User: The target is a PD-(D/E)XK nuclease family protein from Liberibacter.

Target sequence: MFYKKHILVSGRIDQISISQKNIFIFEYKTHHHVPEEIECIPSSHIAQLSIYEKILKDSYPDKSLTCLLIYVSQPKIFIIPQDKLNKAFAEIETTIS

Starting nanobody, numbered sequentially like the target: DVQLVESGGGLVHPGGSLRLSCAASGRTSSILLMGWFRQAPGKDREFVAAIIWSGGSTYYADSVQGRFTISRDNDKNSVYLQMNSLKPEDTAVYYCAALIVILGDDRVIVHTYWGRGTQVTVSS

Predicted complex (target, then binder):
């Protein structure tokens, strides 16, 4: 029998809103250069959200998740597409293997 | 729609203090955060301070950290900026901003509203 390696992560979600159909995850960033476009967002910021989304998707499989990244200094909001969240999470899994 | 009205600007000597107020009215139930920004003549608008509506977390630009304090009134849709130890470099038009997020089943609507600004002048 082989032990599977489990990712243990700890973090606080800055803000969460839960309804019957939806979960919205809010992450606030300060003291960072504000990206001009979604492709310029630091990978670590998306990685953080991907972990929260995975945890919540496992706990609430019947709800849709939306991740919002807020740079307070403009202000500017990005809604992070699912494909970027999936890519970031896959990269986390690869790094710790 | 959200309307923002700033007040409390004026002329003050270096080392002095001012308190700015911003009152929000209209569709205020969807405010995510409010903040203060400033623009000096010939310069880009810059961030000063923000407060997150949920939980009340505050953020400051490095240039004002320790001198300025943002706060809110829980029973009103108002934010305040206490400005202490004012310097000539703080001279600018100060703008209130509110970031609105409306959460729907099919979509998220995001909009930033700006006030008209209030002048702060720090001069001998």
């Amino acid at each position: 029998m082989f032990y599977k390696k489990h990712i243990l992560v700890s973090g606080r979600i800055d803000q969460i809103s839960i309804s019957q159909k939806n979960i919205f995850i809010f992450e606030y960033k300060t003291h960072h250069h504000v990206p001009e476009e979604i492709e310029c967002i630091p990978s670590s910021h998306i990685a953080q959200l991907s972990i929260y989304e995975k945890i919540l998707k496992d706990s609430y499989p019947d709800k849709s998740l939306t991740c919002l990244l807020i740079y307070v200094s403009q202000p500017k909001i990005f809604i992070i597409p699912q494909d970027k969240l999936n890519k970031a999470f896959a990269e986390i899994e690869t790094t710790i293997s | 729609d959200v309307q923002l009205v700033e007040s409390g600007g004026g002329l003050v000597h270096p080392g002095g203090s001012l308190r700015l107020s911003c009152a929000a009215s209209g569709r205020t139930s969807s405010i995510l955060l409010m903040g203060w920004f400033r623009q000096a003549p010939g310069k880009d608008r810059e961030f000063v301070a923000a407060i997150i509506w949920s939980g009340g977390s505050t953020y400051y630009a490095d240039s004002v950290q320790g001198r300025f304090t943002i706060s809110r009134d829980n029973d009103k849709n108002s934010v305040y900026l206490q400005m202490n130890s004012l310097k000539p470099e703080d001279t600018a038009v100060y703008y209130c901003a509110a970031l609105i997020v409306i959460l729907g089943d099919d979509r998220v609507i995001v909009h930033t509203y700006w006030g008209r600004g209030t002048q702060v002048t720090v001069s001998s």

Model: Every structure and binding effect here comes from computed models of the complex, not from measurement.

User: Evaluate L99Q+L103T against the starting design, our first reference. In the binder's CDR3, Leu99 rests on target Pro75, and Leu103 on target Phe24 and Phe26.

Model: It is predicted to underperform the reference by far. No reliable pose emerges, so the new contacts are unknown. Polar side chains probably suit these nonpolar rings poorly, though neither substitution can be blamed alone.

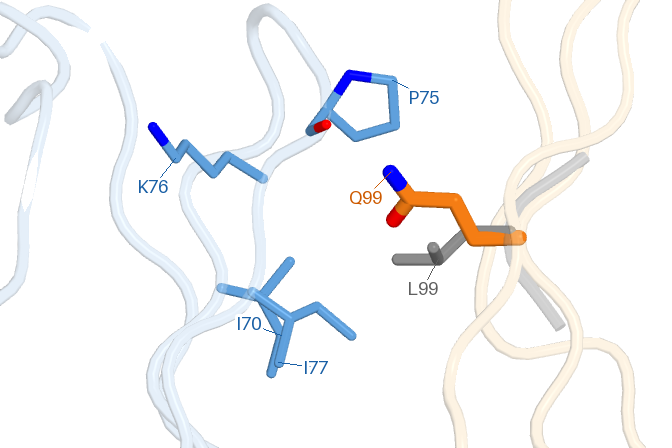
L99Q overlaid on the earlier pose near target Ile70, Pro75 and Ile77, with the old side chain gray, the new one orange and target residues blue. Throughout, dashed lines are the polar contacts of just the one model drawn; only those that persist from model to model count as bonds in the text.

User: Does S54Y+Y59L compromise binding? In CDR2, Ser54 touches target Gln15, and Tyr59 meets target Thr30 and Val72.

Model: Yes, predicted binding suffers. Leu59 keeps those partners, but Tyr54 finds no stable contact. Binder Leu33 gains target Tyr28, while Leu99 leaves target Pro75. Losing the contact at position 54 may contribute.

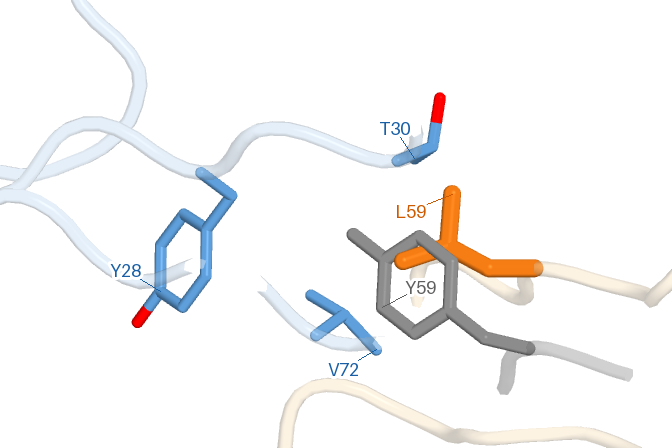
Y59L beside target Tyr28, Thr30 and Val72.

User: What is the expected effect of S57R+V110P? Ser57 in CDR2 has no steady partner, and Val110 in CDR3 lies against target Ile77.

Model: It is expected to enhance binding, and becomes the reference. Arg57 forms a salt bridge with target Asp14, Pro110 retains target Ile77, and binder Val108 gains target Leu68. The charge pair is a plausible cause, although proline may also stiffen the loop.

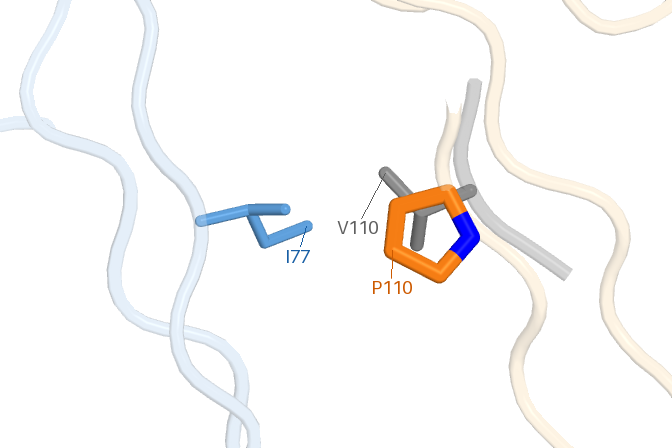
V110P beside target Ile77.

User: Does the I52F variant represent an improvement? Ile52 in CDR2 sits against target Tyr28.

Model: No, a large predicted regression. The models settle on no dependable pose. A rigid phenyl ring may be too bulky for the space isoleucine fills.

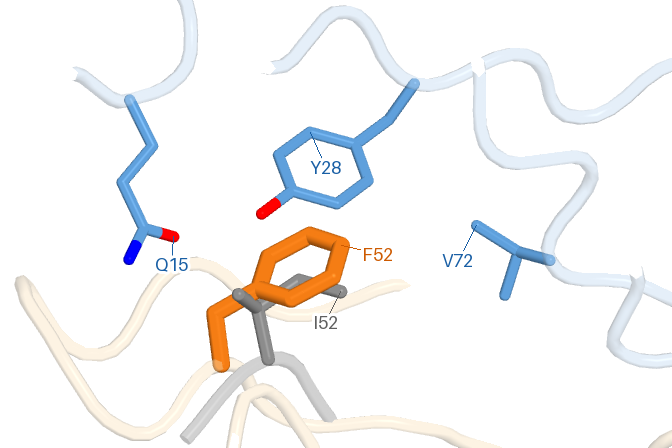
I52F with target Gln15, Tyr28 and Val72.

User: Is binding better after I52Y, which replaces the same isoleucine next to target Tyr28?

Model: No, it is predicted to be far worse, again without a trustworthy pose. Adding a hydroxyl rescues nothing, consistent with too little room for an aromatic ring.

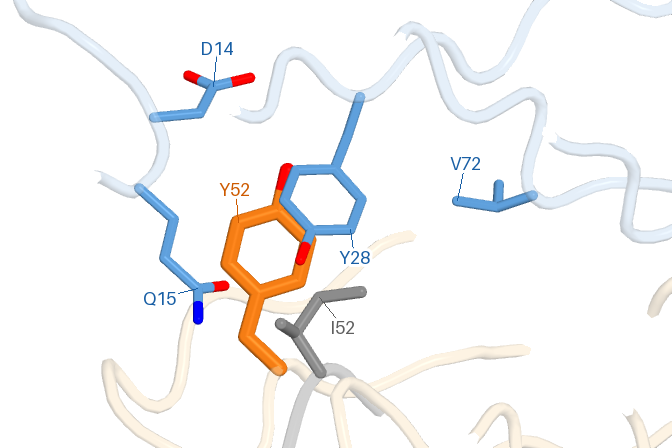
I52Y with target Asp14, Gln15, Tyr28 and Val72.

User: Evaluate L33F. In the reference, Leu33 of CDR1 touches target Tyr28.

Model: It probably underperforms the reference, according to the models. Phe33 lies against target Ile70, Val72 and Pro75 instead, while binder Tyr59 loses target Val72 and binder Leu99 loses target Pro75. The ring seems to gain its contacts by displacing its neighbours.

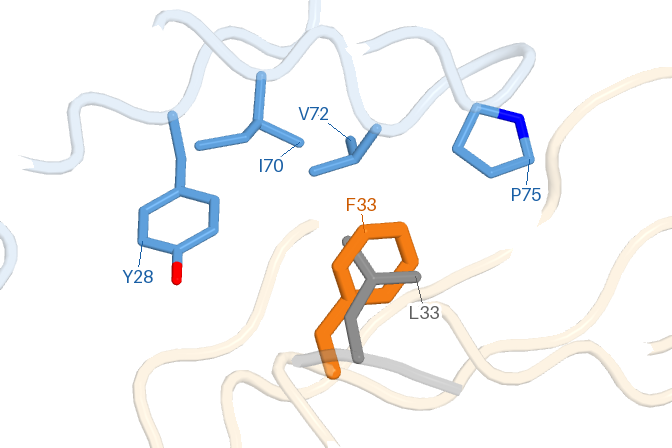
L33F among target Tyr28, Ile70, Val72 and Pro75.

User: Does Y59S compromise binding? Tyr59 currently spans target Tyr28, Thr30 and Val72.

Model: No, it is a predicted improvement and the new reference. Ser59 keeps only target Thr30, but binder Leu33, Ala50 and Ile52 now reach target Val72. Binder Phe47 loses that valine, and Leu32 loses target Tyr28. A small residue here may let the surrounding surface settle closer.

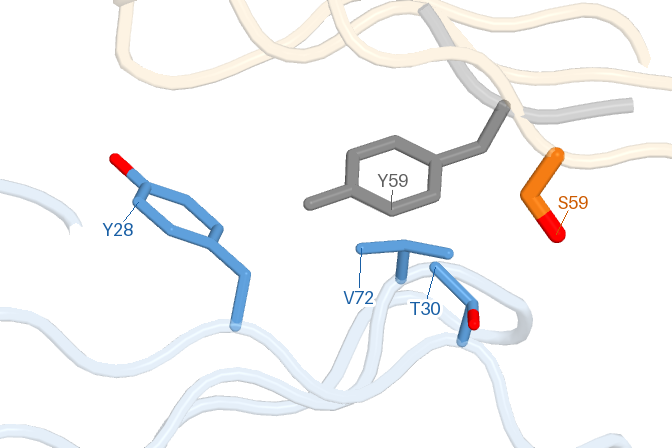
Y59S near target Tyr28, Thr30 and Val72.

User: What should I expect from S29K+I52P? Ser29 in CDR1 has no lasting contact, while Ile52 touches target Tyr28 and Val72.

Model: It is expected to diminish binding greatly. Lys29 finds no partner, Pro52 keeps only target Tyr28, and binder Arg57 loses its hydrogen bond to that tyrosine's backbone. Binder Leu33 also leaves target Pro75. Proline may distort CDR2, though its effect is not isolated.

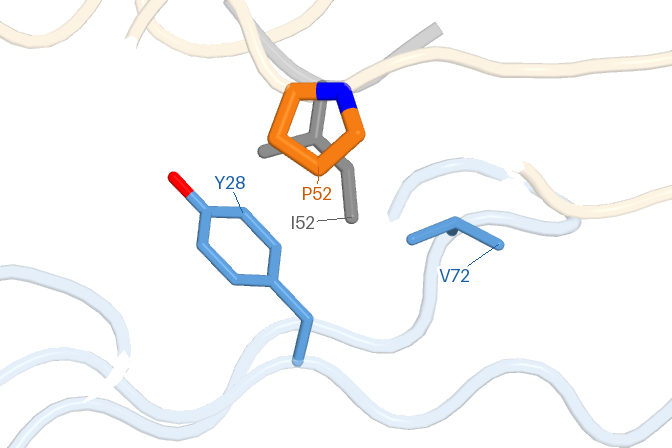
I52P beside target Tyr28 and Val72.

User: Is L32F an improvement? Leu32 in CDR1 leans on target Phe26.

Model: No, predicted binding is about the same, so the reference stays. Phe32 touches target Gln15 as well as Phe26, binder Asp106 gains hydrogen bonds to target Asn22 and Ser64, and Leu99 shifts from target Pro75 to Ile70. The ring appears to fit, but the added contacts bring no clear benefit.

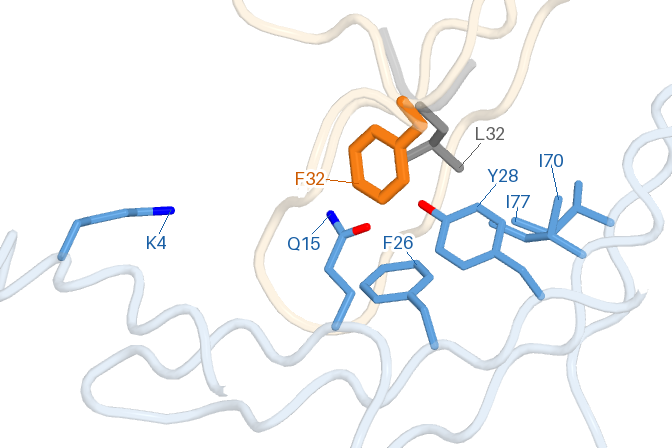
L32F with target Gln15, Phe26, Tyr28 and their neighbours.

User: Is binding better after I52V+V101G? Ile52 meets target Tyr28 and Val72, and Val101 in CDR3 grazes target Phe26.

Model: No, it is modelled as worse. Val52 keeps target Tyr28 but not Val72, and Gly101 has no steady contact. CDR3 gains hydrogen bonds to target Ser19 and Asn22, yet packing against target Leu68 and Pro75 is reduced. Valine may be too short, or glycine may loosen the loop.

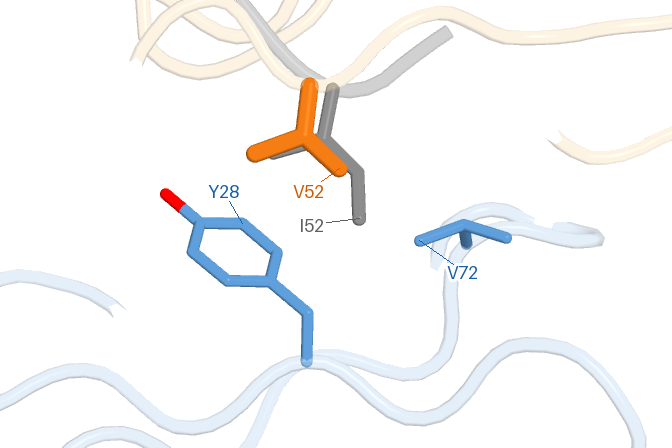
I52V beside target Tyr28 and Val72.

User: Evaluate L32W, which replaces the leucine resting on target Phe26.

Model: It is predicted to fall far below the reference. Trp32 reaches target Phe26, Leu68 and Ile70, but binder Phe37 loses target Pro75 and binder Ser54 loses target Gln15. Accommodating the large indole may tilt the nanobody away from contacts elsewhere.

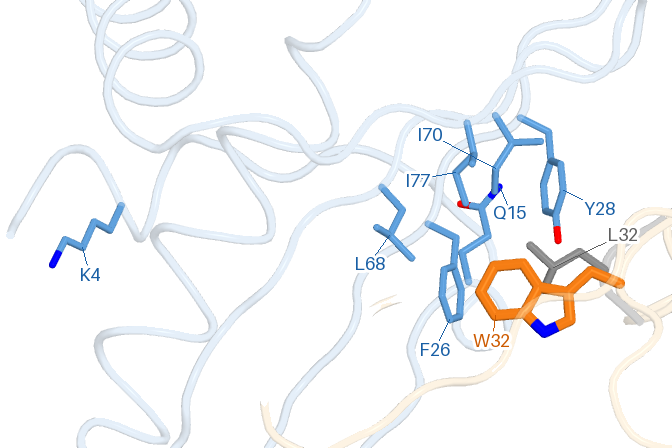
L32W among target Phe26, Leu68, Ile70 and nearby residues.

User: Does L32N+S59Y+I100V compromise binding? Leu32 touches target Phe26, Ser59 touches target Thr30, and Ile100 in CDR3 has no stable partner.

Model: Yes, the prediction is weaker binding. Asn32 trades nonpolar packing for hydrogen bonds to target Gln15 and Tyr28, and Val100 stays unengaged. Tyr59 meets target Tyr28 and Thr30, while binder Leu33 and Ala50 lose target Val72. Restoring tyrosine probably undoes the closer fit, and burying a polar amide may add a cost.

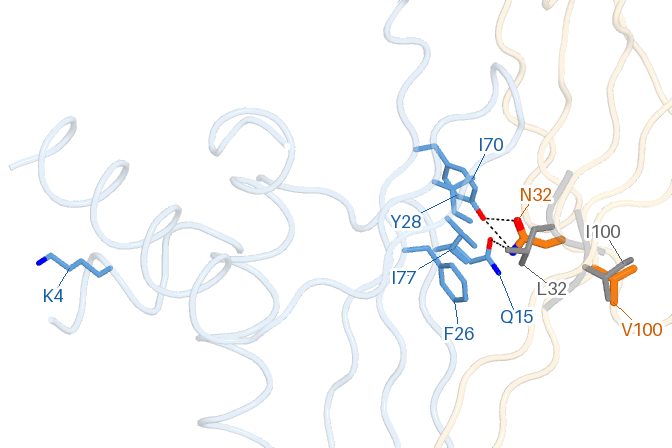
L32N+I100V with target Gln15, Phe26, Tyr28 and their surroundings.

User: What is the expected effect of L33E+D105Y+R107I? Leu33 contacts target Tyr28, Val72 and Pro75. In CDR3, Asp105 hydrogen-bonds to target Asn22, and Arg107 has no steady contact.

Model: It is expected to diminish binding sharply, and no convincing pose remains. Placing glutamate's charge in a nonpolar patch is a likely cause, but the other substitutions could contribute.

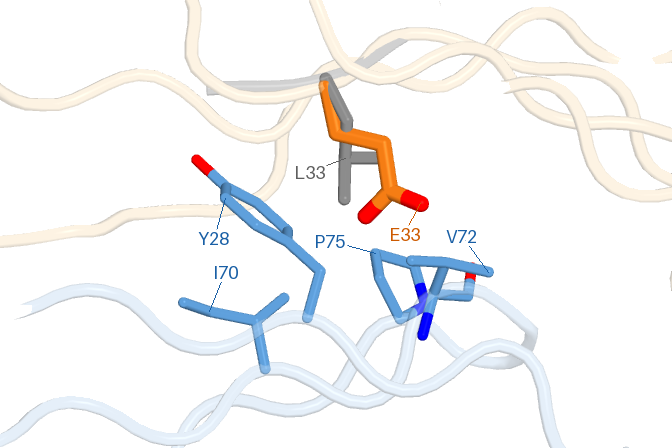
L33E overlaid on the earlier pose, near target Tyr28, Ile70, Val72 and Pro75.

User: Does S54I represent an improvement? Ser54 hydrogen-bonds to target His6 and touches target Gln15.

Model: No, modelled binding is neither clearly better nor worse, and the reference stays. Ile54 keeps target Gln15 but gives up the hydrogen bond. Its larger nonpolar surface may offset that loss.

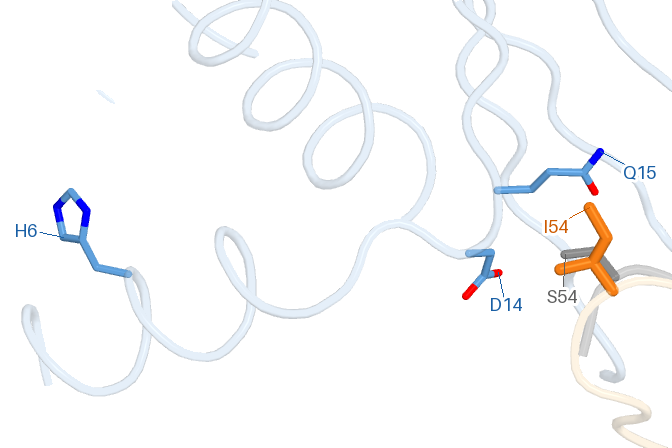
S54I near target His6, Asp14 and Gln15.

User: Is binding better after L32F+S54I+R107M? Leu32 meets target Phe26, Ser54 meets target His6 and Gln15, and Arg107 lacks a regular partner.

Model: Yes, it is predicted to be better, and becomes the reference. Phe32 covers target Gln15 and Phe26, Ile54 touches target Gln15, and Met107 brushes target Phe24. Binder Asp105 gains a salt bridge with target Lys21, and the backbone of binder Asp106 bonds to target Asn22. L32F and S54I were each neutral alone, which points to R107M or the combination. Removing a positive charge may ease CDR3's approach to the lysine.

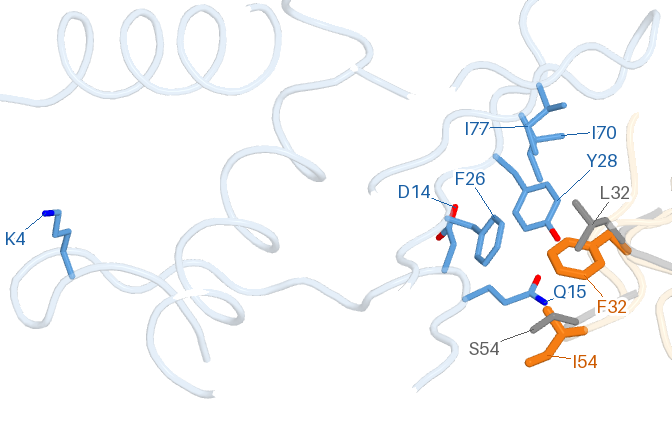
L32F+S54I with target Asp14, Gln15, Phe26 and their neighbours.

User: Evaluate F32L+D105Q. Phe32 lies against target Gln15 and Phe26, and Asp105 pairs with target Lys21.

Model: It is predicted to underperform the reference. Leu32 keeps only target Phe26, and Gln105 merely skims target Lys21 and Asn22. Hydrogen bonds from binder Asp62 to target His32 and from the binder's Asp106 backbone to target Asn22 disappear. Since leucine and phenylalanine were comparable earlier, the lost salt bridge is the likelier cause.

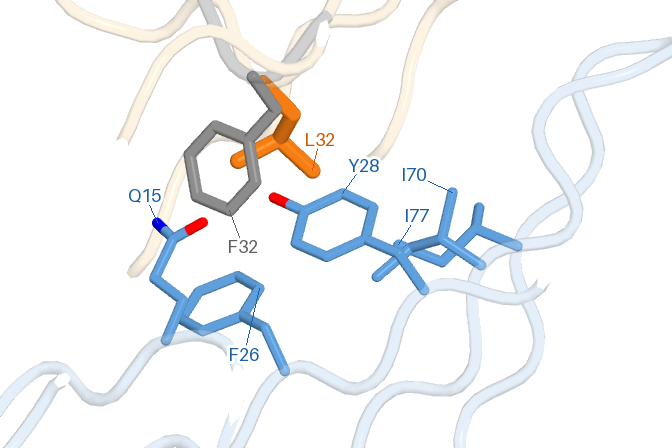
F32L near target Gln15, Phe26 and Tyr28.

User: Does I54S+L99Q+T112D compromise binding? Ile54 touches target Gln15, Leu99 now rests on target Ile70, and Thr112 in CDR3 meets target Pro75.

Model: Yes, severely, in the predictions. Ser54 retains target Gln15, but Gln99 only grazes target Ile70, Pro75 and Ile77, and Asp112 scarcely reaches that proline. Both variants containing L99Q fare very poorly, suggesting that this patch needs nonpolar cover, though neither isolates the substitution.

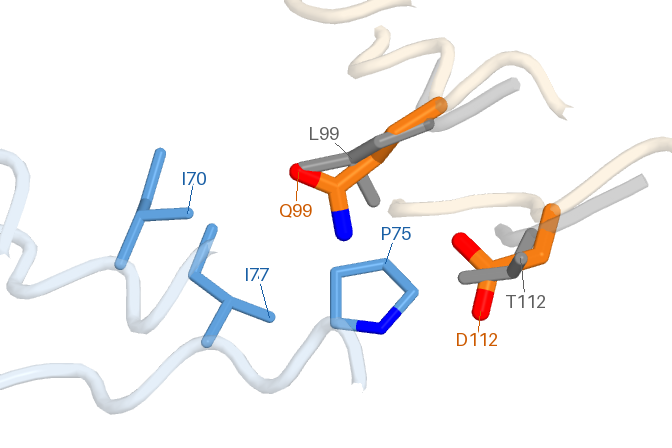
L99Q+T112D beside target Ile70, Pro75 and Ile77.

User: What should I expect from F32V+L99M? Phe32 contacts target Gln15 and Phe26, and Leu99 contacts target Ile70.

Model: It is expected to have essentially no effect, so the reference stays. Val32 moves to target Tyr28, while binder Val101 picks up target Phe26. Met99 stretches across target Ile70, Pro75, Lys76 and Ile77. The nonpolar packing seems to be redistributed without net gain.

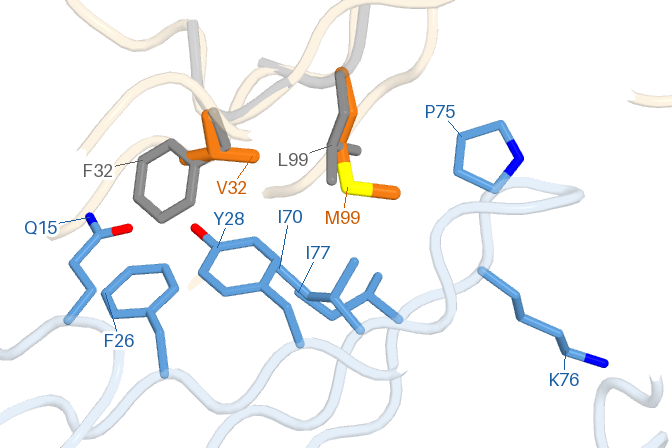
F32V+L99M with target Phe26, Tyr28, Ile70, Pro75 and Ile77.

User: Which design is best overall?

Model: The one carrying L32F+S54I+S57R+Y59S+R107M+V110P. It has a confidently modelled interface and is predicted to bind far better than the starting nanobody.

Final sequence: DVQLVESGGGLVHPGGSLRLSCAASGRTSSIFLMGWFRQAPGKDREFVAAIIWIGGRTSYADSVQGRFTISRDNDKNSVYLQMNSLKPEDTAVYYCAALIVILGDDMVIPHTYWGRGTQVTVSS

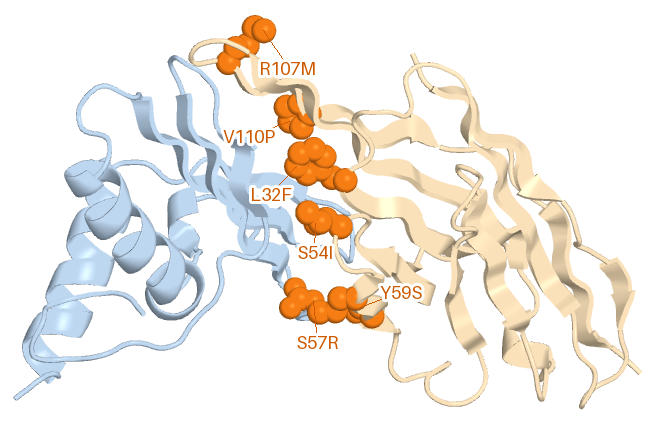
The final complex, with the target pale blue, the binder pale orange and side chains that differ from the start as orange spheres.

User: What does this target want from a binder?

Model: The predictions favor well-fitted nonpolar side chains over target Phe24, Phe26, Tyr28, Ile70, Val72, Pro75 and Ile77. On the binder, that means Leu33 and Ile52, with leucine or phenylalanine at 32 and leucine at 99; valine at 32 with methionine at 99 does about as well. Binder Leu103, Val108, Pro110, Thr112 and framework Phe37 extend this cover, and a small serine at 59 appears to let it sit closer.

Around that core, the favored designs pair binder Arg57 with target Asp14 and binder Asp105 with target Lys21, and carry a neutral methionine at 107, although none of these was varied alone.

The predictions disfavor aromatic rings at binder positions 33 and 52, tyrosine at 59 and tryptophan at 32. Variants with proline or valine at 52, or polar replacements at 32, 33, 99 or 103, also fall behind, though always alongside other substitutions. Extra contacts from a larger side chain seem to count for little when they dislodge existing ones.